Client: The target is a DUF433 domain-containing protein, with this sequence: MVIVMRIEINDYIVSDSGICGGTPTFSGTRIMVWQVLEMLEGGMSVEEIISSFGVPLKKEHISAALNYAGIIAKGRDNVVIGIDR

The starting design is an 83-residue minibinder: QSREELEEEIENTSDAAVAWVKFVMRRMGYKDVEYVEGMRGDPYALLELLKELIERVKDPRIRRALEWYKNDLERYLALLAAQ

The two are predicted to dock like this:
């Protein structure tokens, strides 16, 4: 049996096994969340990152990426999830 | 997969790839990367640039994204050509 894995991480971020190997991306795009984090770390402003893409990213997408990173940085002790072991 | 769906996949992949390529090239010290914007509509030129950068980038995380875009473009372009 072939199982298609798509997990909606939040309103803006998905993990889809058919897109970038399941690496978190912004829904409807091939833009990986970690790429945006690299761009921020590299000194790009939110506005510069948004204007770099033709797809209509919004400040909310960048906020969602940071929220996601914050959840990971705090660890899974704050969330009870049975399937991510 | 319809022709329209393949063209949309190429556009989405090219969009993400151009933005990433420009970022990577600036980080590598290239001074003039704005010509890469024209490659959003030229996926074969973009594919060749991706292949070149993959050989030159040292950071494996940065290279991995380039590889995903290259592999996707190769696959979609081959499927489109088989139409």
């Amino acid at each position: 049996m072939v199982i298609v894995m798509r997990i909606e991480i939040n309103d803006y971020i998905v993990s889809d096994s058919g897109i970038c190997g399941g690496t978190p991306t912004f829904s409807g795009t091939r833009i990986m969340v970690w790429q945006v984090l690299e761009m921020l770390e590299g000194g790009m402003s939110v506005e510069e990152i948004i204007s770099s893409f033709g797809v209509p990213l919004k400040k909310e997408h960048i906020s969602a990426a940071l929220n996601y990173a914050g959840i990971i940085a705090k660890g899974r002790d704050n969330v009870v999830i049975g399937i991510d072991r | 997969q319809s022709r329209e769906e393949l063209e949309e996949e190429i556009e989405n992949t090219s969009d993400a790839a151009v933005a990433w390529v420009k970022f990577v090239m600036r980080r590598m010290g290239y001074k003039d990367v704005e010509y890469v914007e024209g490659m959003r509509g030229d996926p074969y030129a973009l594919l060749e640039l991706l292949k070149e950068l993959i050989e030159r980038v040292k950071d494996p995380r940065i290279r991995r994204a380039l590889e995903w875009y290259k592999n996707d473009l190769e696959r979609y372009l081959a499927l489109l050509a088989a139409q």

How does it sit on the target?

Consultant: Mainly through helices 1 and 4. On binder helix 1, Trp20 and Phe23 cover a largely helical target patch that includes Trp34, Glu38 and Met39, while Asp15 and Ala19 lie against target Phe53. From helix 4, Trp68 rests on target Cys20 and Met32. Both helices surround Arg30, on a target loop. All structures and binding outcomes here are computer predictions, with no measurement behind them.

Client: How does a mutant with W20I, A65S and Y69M compare with this parent sequence?

Consultant: It is strongly disfavored by the calculation. In the parent, binder Trp20 lies against target Trp34, Gln35, Glu38 and Met39, and binder Ala65 also touches Trp34. Binder Tyr69 hydrogen-bonds to target Gln35 and the Arg30 backbone. The mutant has no reliable placement; losing two aromatic rings may matter, but the mutations cannot be judged separately.

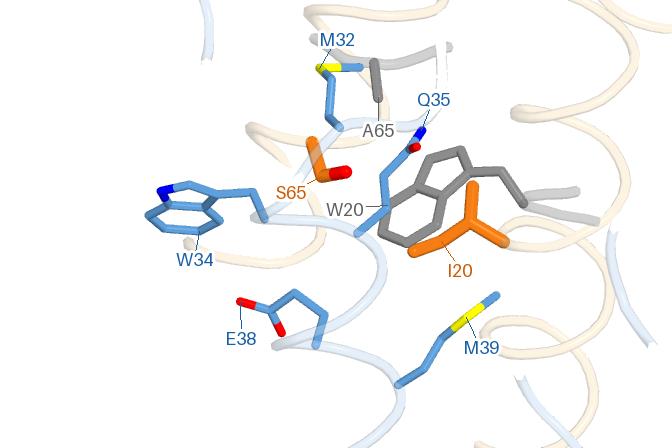
W20I and A65S near target Trp34, Gln35 and Glu38, with old side chains gray, new ones orange and target residues blue. Dashes in these pictures mark polar contacts in a single prediction; a bond that most other predictions lack is treated as absent in the text.

Client: What about A65L alone?

Consultant: The calculation disfavors it. On helix 4, leucine extends alanine's contact with target Trp34 to Met32 and Gln35, but binder Trp20 loses target Met39. The extra bulk may disturb the neighboring fit.

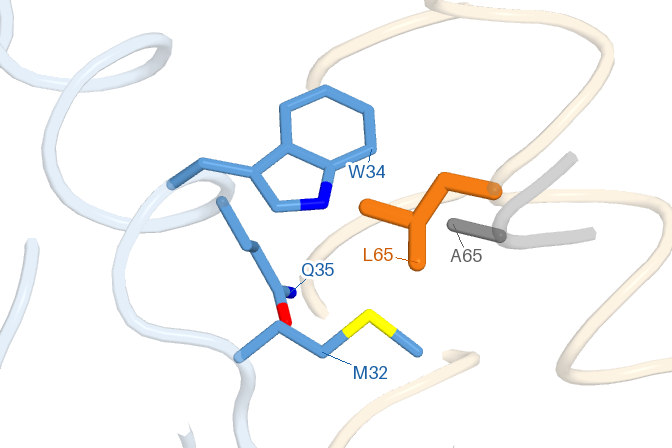
A65L beside target Met32, Trp34 and Gln35.

Client: And E9D, R40D and Y76F together?

Consultant: The calculation is about neutral, so the parent sequence stays. The shorter Asp9 loses the salt bridge to target Arg30, and Asp40, on helix 2, loses the hydrogen bond to the target's Ser52 backbone. Phe76, on helix 4, lies against Arg30 where tyrosine hydrogen-bonded. Binder Asp15 and Ala16 also shed contacts. Either these interactions matter little, or gains and losses cancel.

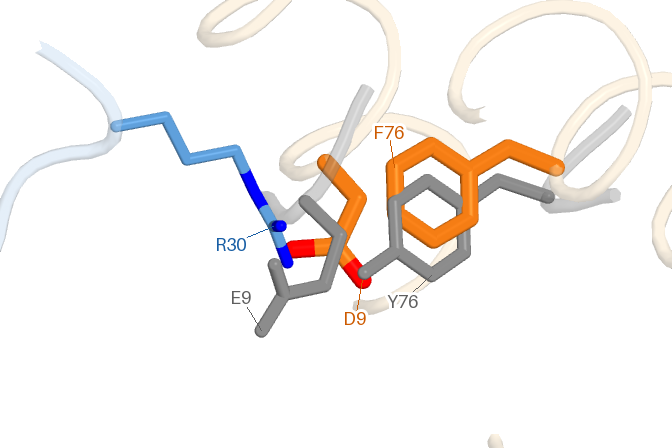
Y76F and E9D around target Arg30.

Client: What does A65K do?

Consultant: This mutant is disfavored. Lysine keeps the contact with target Trp34 and forms a salt bridge with target Glu38. However, binder Arg27 loses its own bridge to Glu38, and binder Trp20 comes away from Glu38 and Met39. As with leucine, a longer side chain seems to gain contacts at its neighbors' expense.

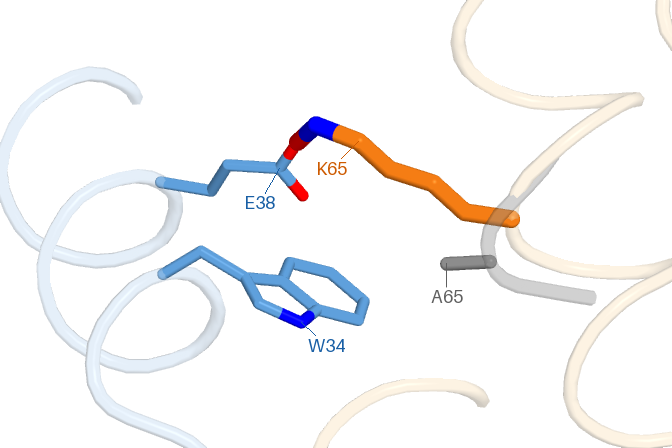
A65K with target Trp34 and Glu38, the old binder laid onto the new pose.

Client: Suppose R40H, R61H and A65L are combined?

Consultant: That combination is heavily disfavored. Neither histidine holds a steady contact, whereas binder Arg40 bonded to the target's Ser52 backbone, and Arg61, on helix 4, touched target Trp34 and paired with Glu38. Leu65 meets target Met32 and Trp34, while binder Trp20 loses Trp34 and Met39. Histidine is shorter than arginine and mostly uncharged, which may compound the cost of A65L.

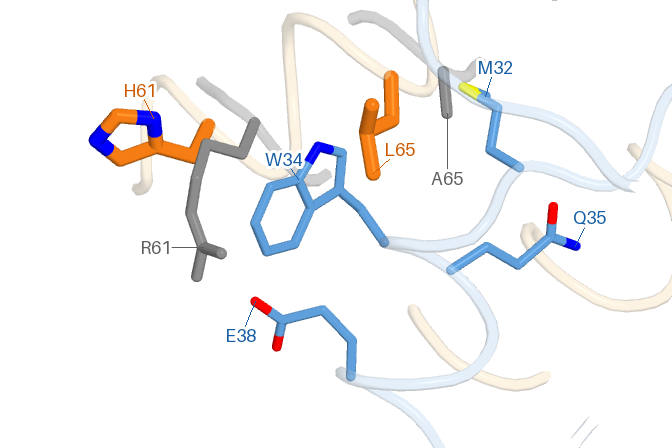
A65L and R61H near target Met32, Trp34 and Glu38.

Client: How about W20D, A65L and W68Y?

Consultant: The calculation strongly disfavors them and gives no dependable pose. The original residues touched target Trp34 and its helical neighbors, along with Cys20 and Met32. Aspartate would put a negative charge near target Glu38 in place of a broad ring, a plausible penalty that this triple mutant cannot isolate.

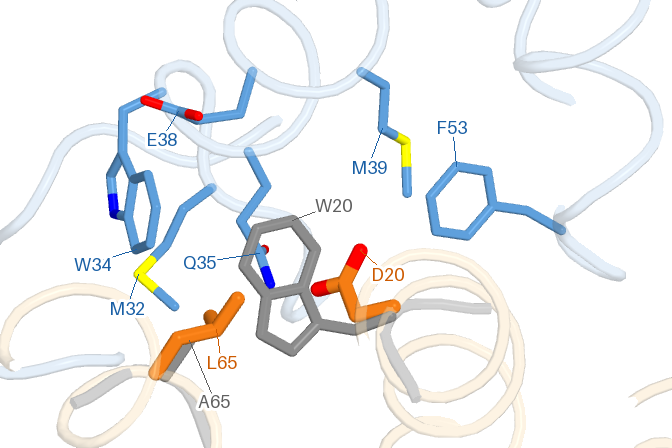
W20D and A65L laid onto the parent's pose, near target Trp34, Glu38 and Met39.

Client: What happens with W20S by itself?

Consultant: It is disfavored. Serine hydrogen-bonds to target Gln35 but gives up tryptophan's packing across Trp34, Gln35, Glu38 and Met39. Binder Ala16, Ile62 and Ala65 pick up contacts, apparently too little to replace the ring's surface.

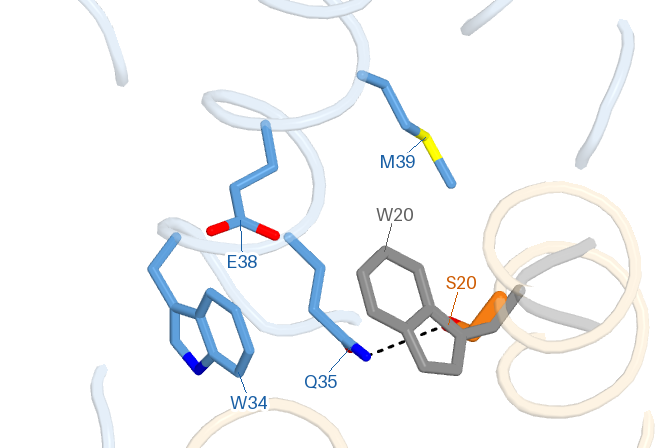
W20S facing target Trp34, Gln35, Glu38 and Met39.

Client: And F23I, a turn along the same helix?

Consultant: That is disfavored by a wide margin. Binder Phe23 rests against target Glu38, Met39 and Met44, and with isoleucine the binder cannot be placed with confidence. Both residues are hydrophobic, so the ring's reach and flat shape probably matter; methionines often pack well against aromatic faces.

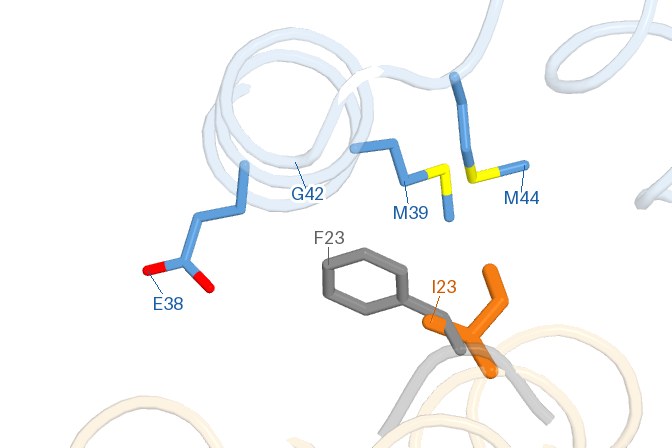
F23I near target Glu38, Met39 and Met44.

Client: How does A19S fare?

Consultant: The calculation disfavors it. Serine retains alanine's contacts with target Ser52 and Phe53 and adds a hydrogen bond to the Ser52 backbone. The contacts do not explain the result, though burying a hydroxyl may cost more than that bond returns.

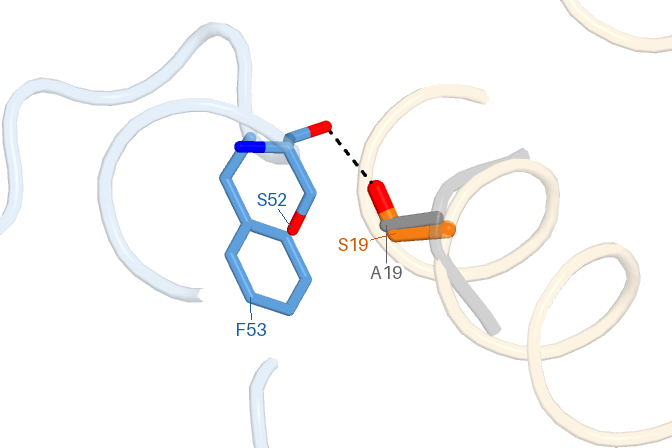
A19S beside target Ser52 and Phe53.

Client: What of D15F, R61F and W68M?

Consultant: Together they are disfavored. Binder Asp15 hydrogen-bonded to the backbone of target Gly54 and Val55, whereas Phe15 only grazes target Ser52. Phe61 keeps target Trp34 but cannot form the Glu38 salt bridge. Met68 retains target Cys20 and Met32 and reaches Arg30, which loses interactions with binder Glu9, Thr13 and Ala16. No single mutation can take the blame.

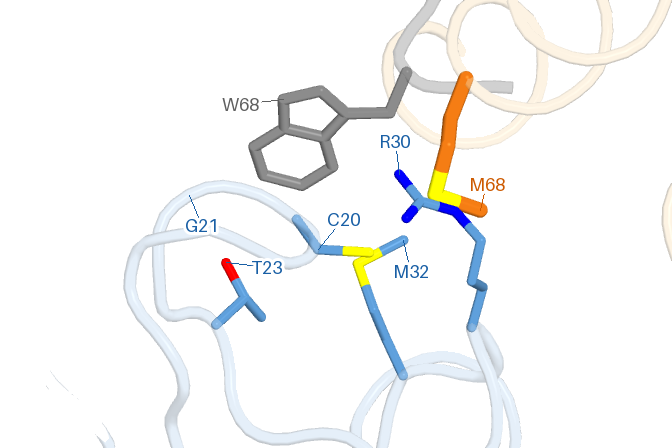
W68M among target Cys20, Arg30 and Met32.

Client: And a mutant carrying D15T, W68V and Y69V?

Consultant: It is sharply disfavored by the calculation. Thr15 touches target Gly54 without aspartate's backbone bonds, and Val68 keeps target Cys20 but loses Met32. Val69 merely brushes target Met32 and Gln35, with tyrosine's hydrogen bonds gone. Binder Trp20 also loses packing, so the interface seems to loosen in several places.

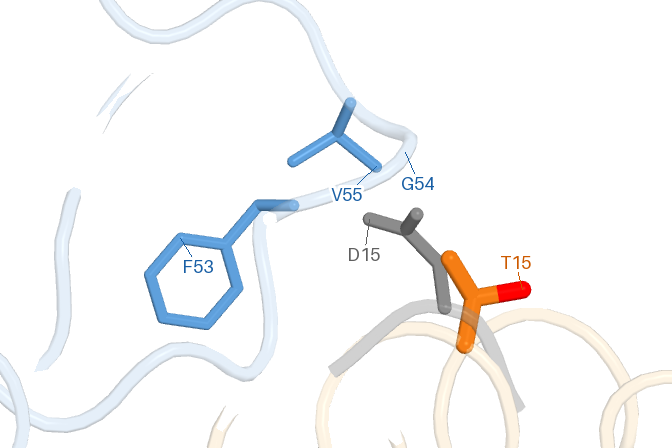
D15T beside target Phe53, Gly54 and Val55.

Client: What does W68N do alone?

Consultant: The calculation disfavors this mutation. Asparagine still touches target Cys20 but no longer Met32, and binder Thr13 and Tyr76 lose their hydrogen bonds to target Arg30. A small polar group probably suits those sulfur-containing side chains less well than a ring spanning both.

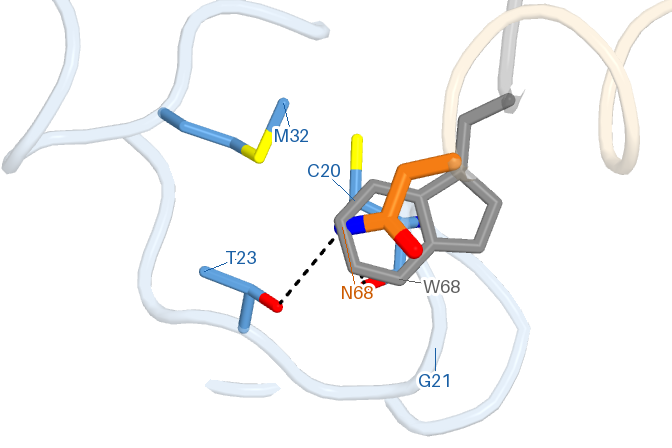
W68N near target Cys20, Gly21, Thr23 and Met32.

Client: How does T13V compare?

Consultant: It is favored by the calculation and joins the parent sequence. Threonine, on helix 1, both touched and hydrogen-bonded to target Arg30; valine keeps only the packing. A nonpolar group of similar size may better suit arginine's hydrocarbon stem, while other binder residues satisfy its charged tip.

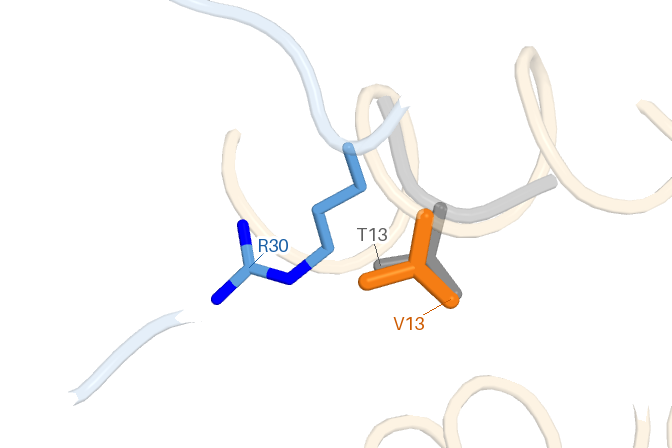
T13V beside target Arg30.

Client: On that parent, what about R56E, N71D and Y76F?

Consultant: This set is favored, and all three carry forward. Phe76 trades a hydrogen bond to target Arg30 for packing against it. Binder positions 56, on helix 3, and 71, on helix 4, have no steady target contact before or after, though both become more negative. Packing or charge could contribute, but Y76F also appeared in the neutral triple mutant and cannot be credited alone.

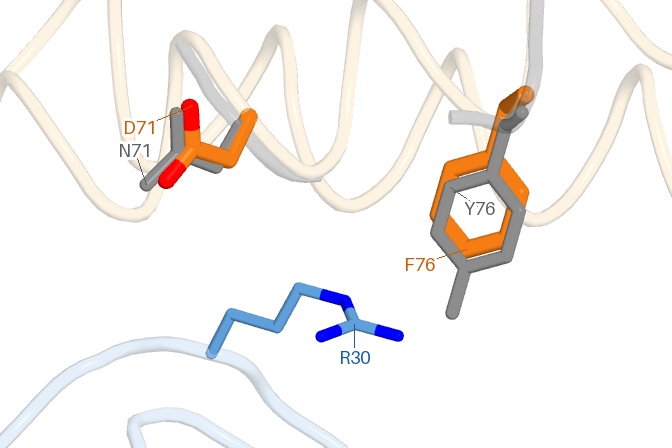
Y76F and N71D shown with target Arg30.

Client: What follows from D15L?

Consultant: It is neither favored nor disfavored to any clear degree, so Asp15 stays. Leucine gives up the backbone hydrogen bonds to target Gly54 and Val55 and lies against Phe53 and Pro56. Nonpolar contact seems to compensate for the polar bonds.

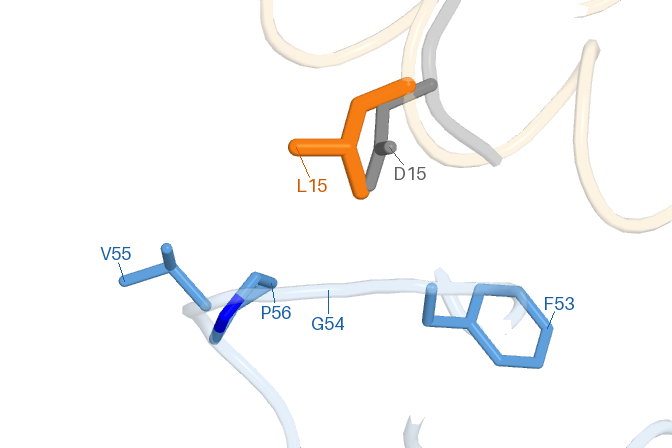
D15L along target Phe53, Gly54, Val55 and Pro56.

Client: And A65S on its own?

Consultant: The calculation strongly favors it, making this the new parent sequence. Serine touches target Trp34 as alanine did. Elsewhere, binder Asn12 gains hydrogen bonds to target Arg30 and the Gly28 backbone, and binder Arg61 recovers its original packing on Trp34. Serine may let the helices settle differently, though its own contact does not explain the gain. It was also in the strongly disfavored mutant with W20I and Y69M, so a group's outcome need not apply to each member.

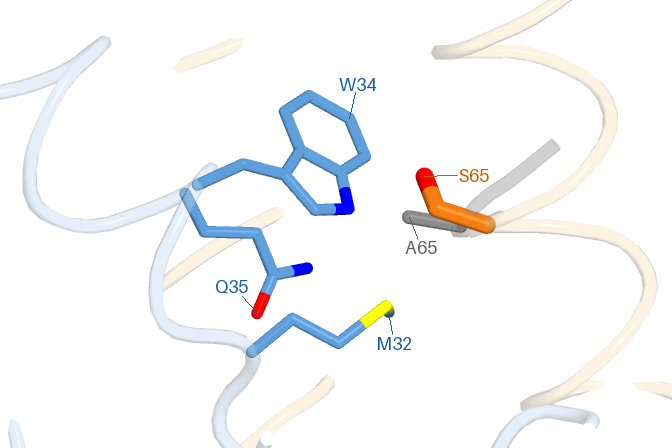
A65S beside target Met32, Trp34 and Gln35.

Client: What does N12E do?

Consultant: It is disfavored, and Asn12 stays. On helix 1, glutamate makes a salt bridge with target Arg30 but gives up the Gly28 backbone bond and the Thr29 contact; binder Arg61 also loses target Trp34. Asparagine's amide can donate a hydrogen bond and charged glutamate cannot, which may explain the preference.

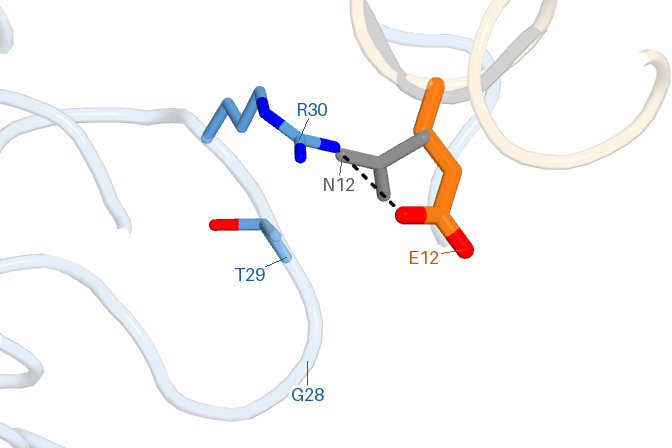
N12E near target Gly28, Thr29 and Arg30.

Client: Which design comes out best overall?

Consultant: The one carrying T13V, R56E, A65S, N71D and Y76F, which is strongly favored over the start and has a confidently predicted interface: QSREELEEEIENVSDAAVAWVKFVMRRMGYKDVEYVEGMRGDPYALLELLKELIEEVKDPRIRRSLEWYKDDLERFLALLAAQ

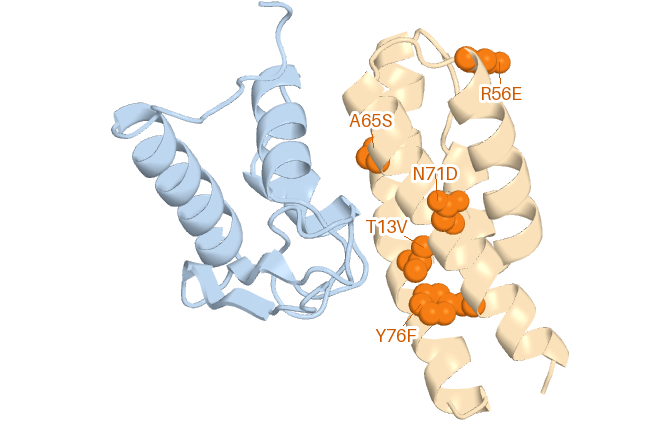
The final complex, with the target pale blue, the binder pale orange and side chains that differ from the start as orange spheres.

Client: So what does this target want from a binder?

Consultant: The predictions favor an aromatic core: binder Trp20 and Phe23 over the target patch around Glu38 and Met39, and binder Trp68 across target Cys20 and Met32. Single mutations support each, Phe23 most strongly. Binder Tyr69 and Arg61 add polar links to target Gln35 and Glu38, although their evidence comes only from combined mutations.

Around target Arg30, the favored binder has nonpolar Val13 and hydrogen-bonding Asn12, accompanied by Phe76 and salt bridges from Glu9 and Asp72. Small residues are preferred at two other binder positions, serine at 65 and alanine at 19, while 15 accepts aspartate or leucine.

The predictions argue against shrinking the core aromatics, putting long side chains at 65, or using serine at 19 or glutamate at 12. An added hydrogen bond or salt bridge has to be weighed against the contacts it displaces.